# An antibody against an XRE-family helix-turn-helix domain

Let's start with a phenylalanine. It sits at the end of a target helix, between two aspartates: an oily ring in charged company. Our target is the XRE-family helix-turn-helix domain of a DNA-binding transcriptional regulator from Romboutsia, and our binder is an antibody Fv.

The target: MTKELRKLRTDFDYTQSDLAELLGLKQTSSYSRKENGKVAFSIEEVKKLKQIFKLSTEDVVKIFLN

The starting antibody: VH: QVQLVESGGGVVQPGRSLRLSCAASGFTSSSIFMHWVRQAPGKGLEWVALINIRGGVTYYSDSVKGRFTISRDNSKNTLYLQLKSLRPDDTAVYYCVGEDMIPGLNALYHWGQGTLVTVSS VL: DIQMTQSPSSLSASIGDRVTITCRASRHIIDYLNWYQHKPGRAPKLLIYEASKLHAGVPSRFSGSGSGTDFTFTISSLQPEDFATYYCQQYDGHPLAFGGGTKVDIK

Computed backbone of the complex, before any changes:
Amino acid sequence: MTKELRKLRTDFDYTQSDLAELLGLKQTSSYSRKENGKVAFSIEEVKKLKQIFKLSTEDVVKIFLN
Amino acid sequence: QVQLVESGGGVVQPGRSLRLSCAASGFTSSSIFMHWVRQAPGKGLEWVALINIRGGVTYYSDSVKGRFTISRDNSKNTLYLQLKSLRPDDTAVYYCVGEDMIPGLNALYHWGQGTLVTVSS
Amino acid sequence: DIQMTQSPSSLSASIGDRVTITCRASRHIIDYLNWYQHKPGRAPKLLIYEASKLHAGVPSRFSGSGSGTDFTFTISSLQPEDFATYYCQQYDGHPLAFGGGTKVDIK
């Protein structure tokens, strides 16, 4: 999860601050903890990331459920 | 308020090239992608290409892959579509479309009014 | 590639009629489906997102249902301003795809 998300974010040229804002998180550190696997993403946050990165359902399973 | 204005359409001969522009304004931190969508006369809407708002990722429909290039000039807030090796079946109104992520929605799409490309001899 | 099969391609209806349009995806797309209204000379207008959610300012006579592969769009009581072409559009992964459209004409 962490490696895949960091690669996606950097490929899309987003900062962690950009994704914090897109997910509606008040602080960049809140996103950073989720990307580093210390805090789980909510279902709604995963749905947003699916749209932000144009992930297929299979990609979501691979990244978030395995 | 997102506003999108397309330009650069016209009549061209098959095999020629054309560059479409989309002047964009009113984007927010919620903006995630820009798209081109086209509609041939008497036909339905066809998605053509996307670029993410930062410009790092592009994707194309199979019908245009290898012939069209989507790009963005962030300094001018302008989206481009370079059309090469044009065919008569590329004749269409081309729409610039902005995609936003906002609370309570998965996506919100903002559409321009379109620019007409006619490919005929 | 995801193929979207929309039916019917056209229909004729009277004011007050219930209109039903269907859209079938070639593979499971959960609920990642939009419905648009398109009138000549205007930009397409989003009506329904996430298969069933009504976009802000859209009249409640418009509705959507379905998930997976089979989706339905309904106008409960057709009004004069509803004569237009309607499109479904999937956004599950890439490439994005539109249905072929349904033209709703006055009978």
């Amino acid at each position: 999860m962490t490696k895949e998300l960091r690669k996606l974010r950097t490929d899309f040229d987003y900062t962690q601050s950009d994704l914090a804002e897109l997910l509606g998180l008040k602080q960049t550190s809140s996103y950073s903890r989720k990307e580093n696997g210390k805090v789980a993403f909510s279902i709604e946050e995963v749905k947003k990331l699916k749209q932000i990165f144009k992930l297929s359902t299979e990609d979501v399973v691979k990244i978030f459920l395995n | 308020q997102v506003q999108l204005v397309e330009s650069g359409g016209g009549v061209v001969q098959p095999g020629r090239s054309l560059r479409l522009s989309c002047a964009a304004s009113g984007f927010t931190s919620s903006s995630i992608f820009m798209h081109w969508v086209r509609q041939a006369p008497g036909k339905g809407l066809e998605w053509v290409a996307l670029i993410n708002i930062r410009g790092g990722v592009t994707y194309y429909s199979d019908s245009v892959k290898g012939r069209f290039t989507i790009s963005r000039d962030n300094s001018k807030n302008t989206l481009y579509l370079q059309l090469k090796s044009l065919r008569p079946d590329d004749t269409a109104v081309y729409y610039c479309v902005g995609e936003d992520m906002i609370p309570g929605l998965n996506a919100l799409y903002h559409w321009g009014q379109g620019t007409l490309v006619t490919v005929s001899s | 590639d995801i193929q979207m099969t929309q039916s019917p391609s056209s229909l004729s209806a009277s004011i007050g009629d219930r209109v039903t349009i269907t859209c079938r995806a070639s593979r499971h797309i959960i609920d990642y489906l939009n419905w648009y209204q398109h009138k000549p000379g205007r930009a397409p207008k989003l009506l329904i997102y996430e298969a069933s959610k009504l976009h802000a300012g859209v009249p409640s006579r418009f509705s959507g249902s379905g998930s997976g592969t089979d989706f339905t769009f309904t106008i409960s009581s057709l009004q004069p301003e509803d004569f237009a072409t309607y499109y479904c559009q999937q956004y599950d992964g890439h490439p994005l795809a539109f249905g072929g459209g349904t033209k709703v004409d006055i009978k």

Every structure and binding effect you'll meet here is computed, not measured. Numbering runs sequentially along each chain, without an antibody scheme, so our phenylalanine is target F12. Each candidate is compared with the parent, the best design so far.

## 1. Heavy S31R and light Y32H

Heavy S31, in CDR-H1, has no steady partner; light Y32, in CDR-L1, rests against target K50. With both edited, the candidate ranks far worse. The arginine reaches target Y14 and forms salt bridges with D18 and E21, while the histidine bonds to Q51. But the antibody shifts, and heavy S29 and I32 lose target E21 and L22. New bridges apparently need not pay for a disturbed fit.

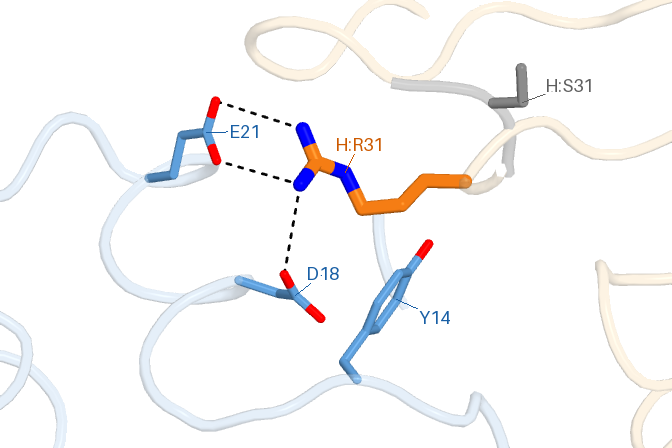
Heavy S31R near target Y14, D18 and E21, the old binder overlaid on the new pose, with the old side chain gray, the new orange and target residues blue. Only one of the repeated predictions is pictured each time, with dashes for its possible hydrogen bonds; the discussion ignores those that don't recur across predictions.

## 2. Heavy F33L and R54I

Heavy F33, in CDR-H1, packs against target F12, I52 and K54. Heavy R54, in CDR-H2, lies along target D13 and Y14 and pairs with D18. Predicted binding is much weaker, and no reliable pose emerges. Losing the ring, the positive charge or both could be responsible.

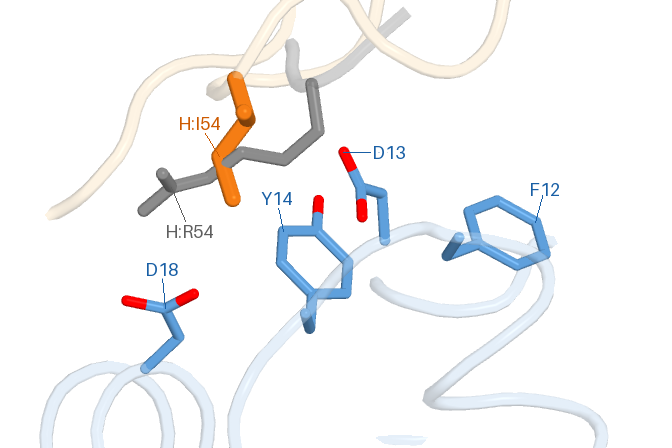
Heavy R54I with target F12, D13, Y14 and D18.

## 3. Heavy F33P and light D92F

Now the heavy F33 ring becomes proline. Light D92, in CDR-L3, which salt-bridges target K50 and hydrogen-bonds to T57, becomes phenylalanine. The pair is predicted to be strongly deleterious, and the antibody cannot be placed with confidence. Proline offers little reach, and phenylalanine cannot make the aspartate's polar bonds; either might matter.

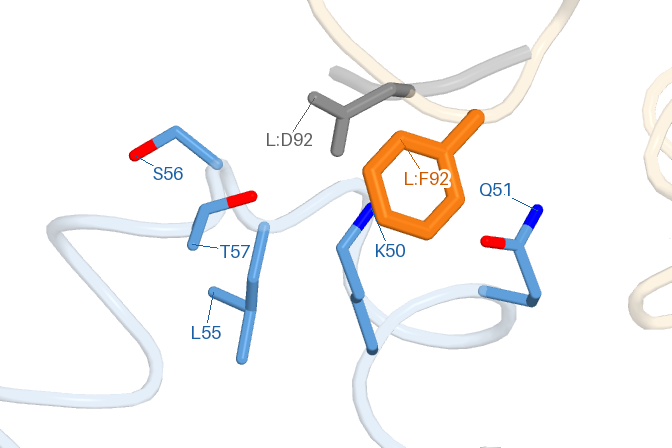
Light D92F with target K50, Q51, L55, S56 and T57.

## 4. Heavy F33D and light D92Y

Here an acid replaces the ring lying on target F12 and I52, and a ring replaces the acid facing target K50. The candidate ranks far lower, again without a trustworthy pose. Plausibly, charge is costly on that oily patch, and tyrosine cannot stand in for a carboxylate.

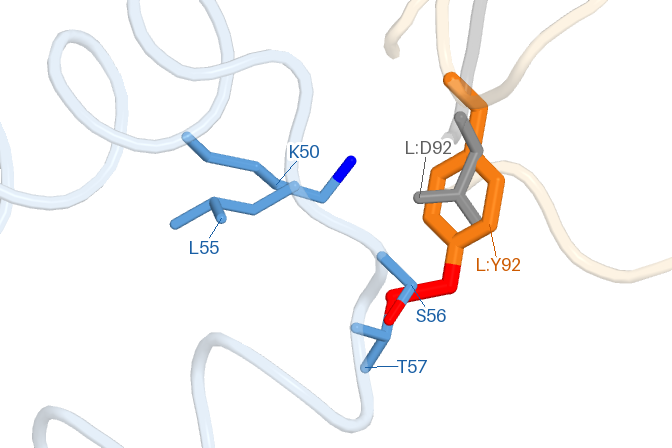
Light D92Y with target K50, L55, S56 and T57.

## 5. Heavy S31G and F33R

We trim heavy S31, which holds nothing steadily, and put arginine where heavy F33 meets target F12, I52 and K54. The ranking falls steeply, and the pose is uncertain. Arginine would bring positive charge toward hydrophobic groups and a lysine, though glycine may also loosen the loop.

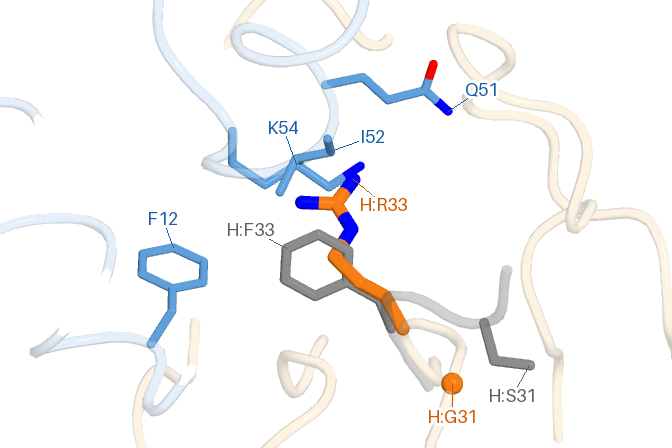
Heavy F33R and S31G, laid onto the parent's pose, with target F12, Q51, I52 and K54.

## 6. Heavy M101L and G104K

Over in CDR-H3, heavy M101 nestles among target L22, K48, Q51 and I52, while heavy G104 has no lasting contact. The modelled interface improves, and both edits go into the new parent.

Leucine keeps methionine's partners, and the lysine finds no steady one. The backbones of heavy D100 and I102 now hydrogen-bond to target Q51, and heavy N52 to target Y14, although heavy S29 stops packing on target E21. Perhaps the less flexible leucine settles the loop, or lysine reshapes it; we can't separate the two.

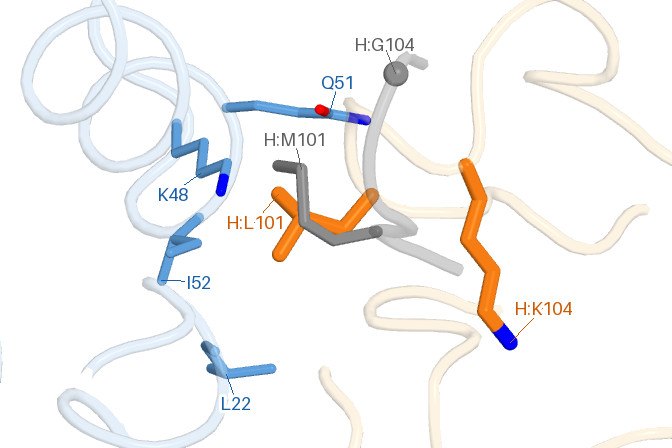
Heavy M101L and G104K with target L22, K48, Q51 and I52.

## 7. Heavy F33Y and R54M

We add a hydroxyl to the heavy F33 ring beside target F12, and neutralize heavy R54, the partner of target D18. This ranks far worse. Tyrosine keeps the ring's contacts and bonds to target Y14 and the I52 backbone, but methionine retains only D13. The pose moves, pulling heavy I32 off target Q51 and I52. The missing salt bridge is one suspect, and the need to accommodate the hydroxyl is another.

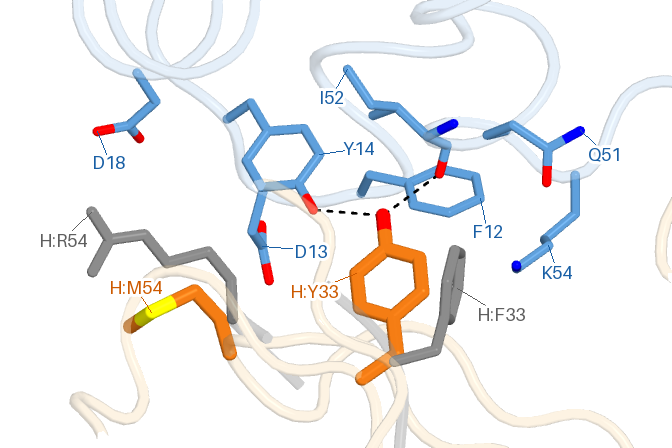
Heavy F33Y and R54M with target F12, D13, Y14, D18, Q51, I52 and K54.

## 8. Heavy L101W and light G93V

Both residues grow: heavy L101, seated on target L22, K48, Q51 and I52, and light G93, which in CDR-L3 only brushes target K50 and K54 through S56. The modelled interface deteriorates sharply. Tryptophan loses target I52, the CDR-H3 backbone bonds to Q51 disappear, and valine gains no steady contact. Light D92 also loses the target T57 backbone. Crowding at either position is a reasonable guess.

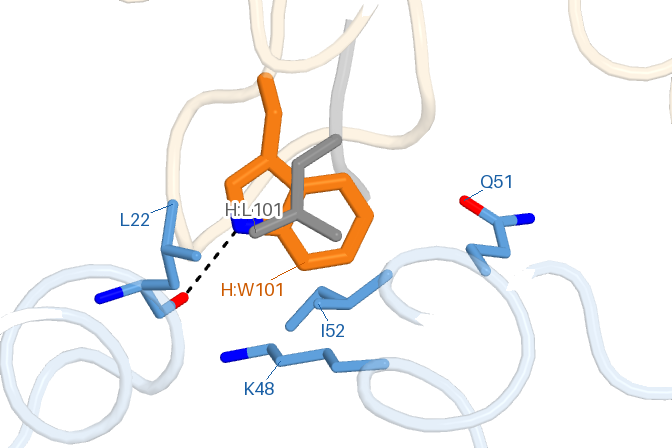
Heavy L101W with target L22, K48, Q51 and I52.

## 9. Heavy H35E and L101H

Heavy H35, which grazes target K54, becomes an acid, and histidine takes leucine's seat by target L22 and I52. Predicted binding is far weaker. The glutamate does bridge to target K54, but histidine holds nothing steadily, and the backbone bonds to Q51 vanish. A polar ring seems a poor substitute for aliphatic packing.

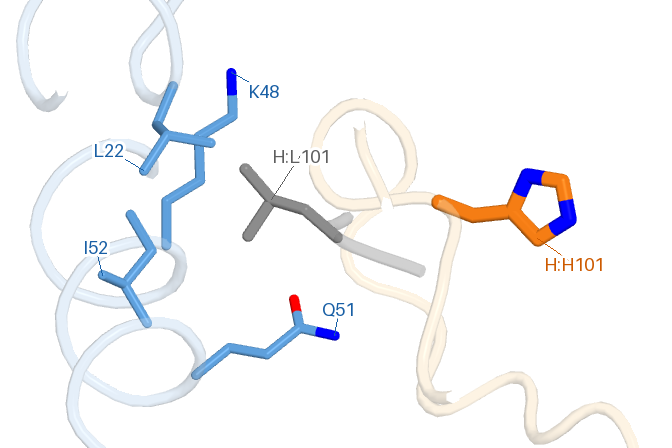
Heavy L101H with target L22, K48, Q51 and I52.

## 10. Heavy F33W and light G93A

We enlarge the ring against target F12, I52 and K54, and add a methyl where light G93 skims the target's K54 loop. The candidate ranks much lower, with no dependable pose to inspect. One or both positions may lack spare room.

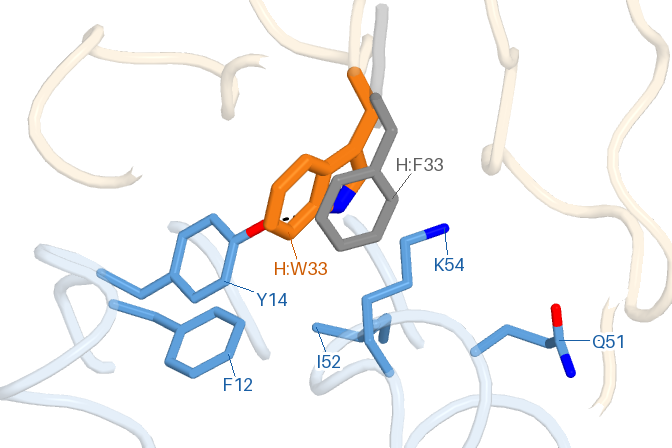
Heavy F33W with target F12, Y14, Q51, I52 and K54.

## 11. Heavy F33M and light H94F

A flexible chain replaces heavy F33 between target F12, I52 and K54, and phenylalanine replaces light H94, a CDR-L3 residue only just reaching that lysine. The prediction is strongly deleterious. The new ring packs on target K54, but methionine keeps only I52, and heavy I32 loses target Q51 and I52. Hydrophobicity alone seems insufficient at heavy 33; shape probably counts too.

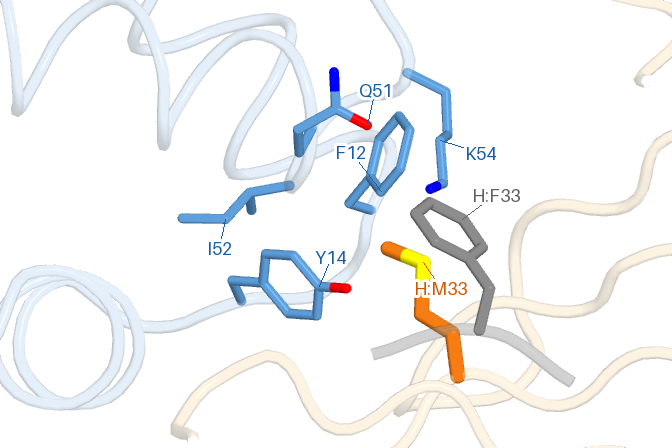
Heavy F33M with target F12, Y14, Q51, I52 and K54.

## 12. Heavy N52Y and light R27N

Heavy N52, in CDR-H2, packs on target F12 and hydrogen-bonds to its backbone and to Y14. Light R27, in CDR-L1, hardly reaches target S56. Editing both ranks far worse. Tyrosine touches target F12 and Y14 but gives up the backbone bond, and the new asparagine has no steady partner. The pose shifts, dislodging heavy I32 from target Q51 and I52. Heavy 52 may need a small polar group.

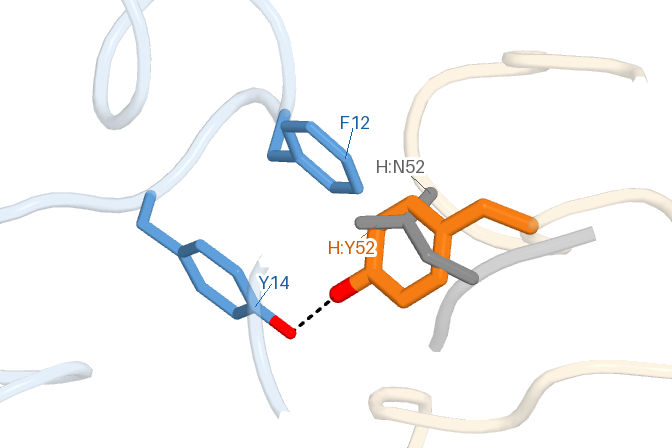
Heavy N52Y with target F12 and Y14.

## 13. Heavy R54K and G56A

Heavy R54, lying on target D13 and Y14 and paired with D18, becomes lysine. Nearby heavy G56, in faint contact with target D11, F12 and D13, becomes alanine. Predicted binding is stronger, so we carry both edits forward.

Lysine preserves arginine's contacts, salt bridge included, and the new methyl packs on target F12, though heavy N52 loses its bond to target Y14. Extra cover on F12 with the charge intact could explain the gain, but neither edit is tested alone.

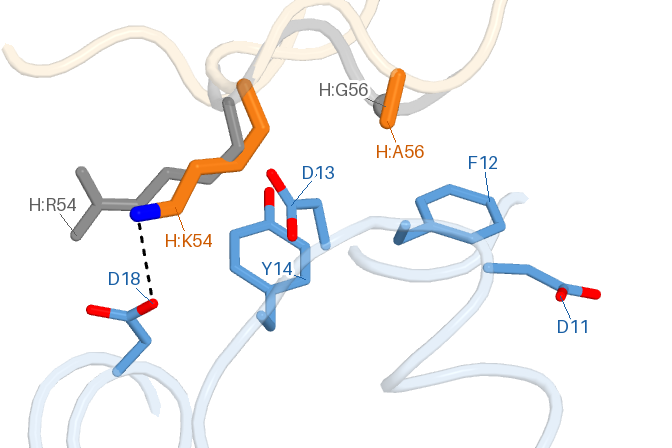
Heavy R54K and G56A with target D11, F12, D13, Y14 and D18.

## 14. Heavy N106P and light H94P

Prolines replace heavy N106, without a steady partner in CDR-H3, and light H94, which now packs on target K54. The change is predicted to be neutral, and we keep the parent. Light P94 still touches that lysine. Heavy P106 and light Y91 gain packing on target Q51, while heavy I32, E99 and D100 lose contacts with it. Gains and losses may simply cancel.

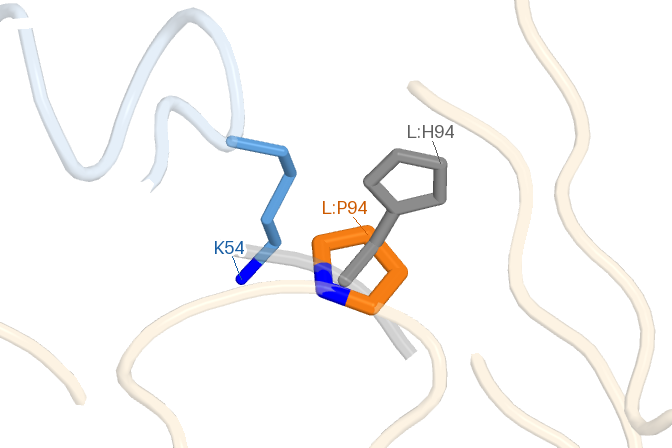
Light H94P with target K54.

## 15. Heavy E99D and light D92L

Heavy E99, in CDR-H3, bonds to target Q51 and bridges to K54; light D92 engages target K50, S56 and T57. We shorten the first acid and make the second oily. The modelled interface deteriorates greatly. In a shifted pose, heavy D99 sits near the like-charged target D11, and the leucine just skims target K7. Losing both salt bridges probably unmoors the antibody.

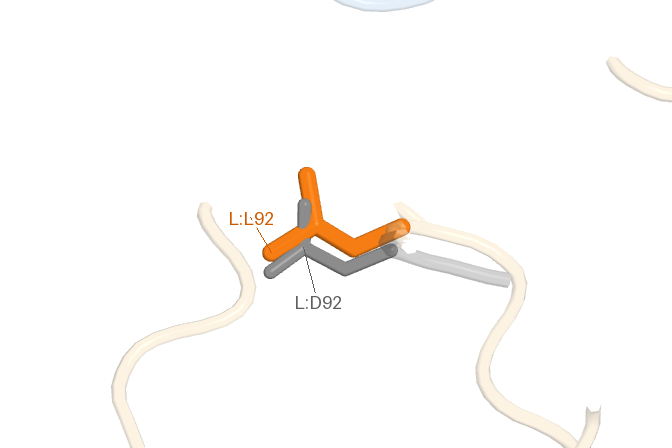
Light D92L, the old binder overlaid on the new pose, with no target residue close enough to draw.

## 16. Light I30E and D92E

Glutamates replace light I30, which leans on target T57 from CDR-L1, and light D92, the partner of target K50, S56 and T57. The candidate ranks about level, so the parent stays. Light E30 has no steady contact, but light E92 keeps the K50 bridge and a hydrogen bond to T57. This suggests that the acid matters more than its exact length.

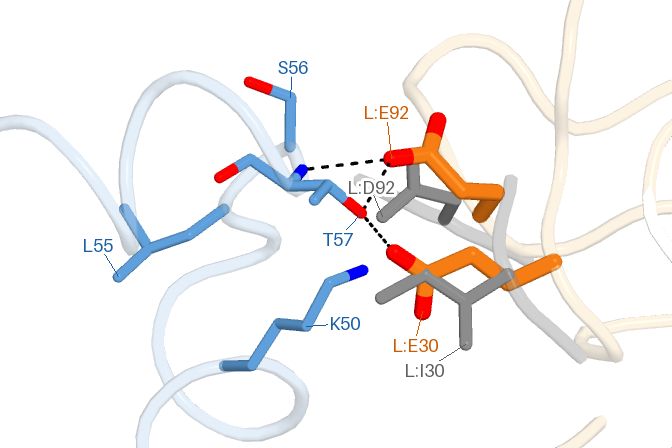
Light D92E and I30E with target K50, L55, S56 and T57.

## What this target wants

Candidate 13 is our best design. It carries heavy R54K, G56A, M101L and G104K, ranks above the start and has a confidently modelled interface.

Its sequence: VH: QVQLVESGGGVVQPGRSLRLSCAASGFTSSSIFMHWVRQAPGKGLEWVALINIKGAVTYYSDSVKGRFTISRDNSKNTLYLQLKSLRPDDTAVYYCVGEDLIPKLNALYHWGQGTLVTVSS VL: DIQMTQSPSSLSASIGDRVTITCRASRHIIDYLNWYQHKPGRAPKLLIYEASKLHAGVPSRFSGSGSGTDFTFTISSLQPEDFATYYCQQYDGHPLAFGGGTKVDIK

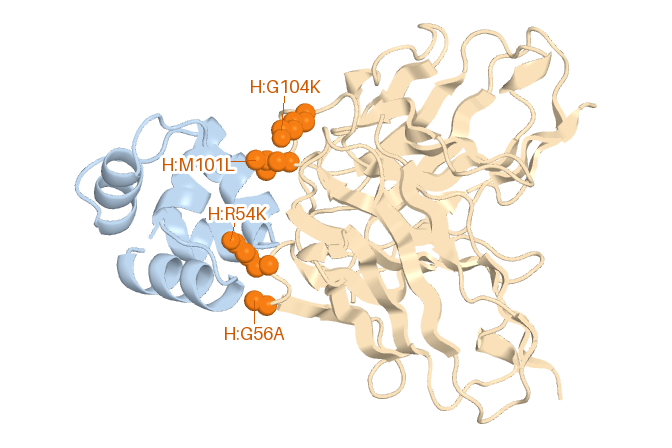
The whole final complex, target pale blue and binder pale orange, with side chains that differ from the start as orange spheres.

Because edits come in pairs, preferences at single positions are inferences. Around target F12, the predictions favor phenylalanine at heavy 33, a small hydrogen-bonding residue at heavy 52, and compact hydrophobic cover from heavy A56 and V57. On target L22 and I52, they favor aliphatic side chains, heavy I32 and L101, with the CDR-H3 backbone bonding to target Q51.

Around this packing, they favor matched charges: a base at heavy 54 for target D18, glutamate at heavy 99 for target K54, and either acid at light 92 for target K50 and T57.

They argue against replacing heavy F33, putting rings at heavy 52 or 101, enlarging light G93, or stripping those charges, even when a new contact appears in exchange.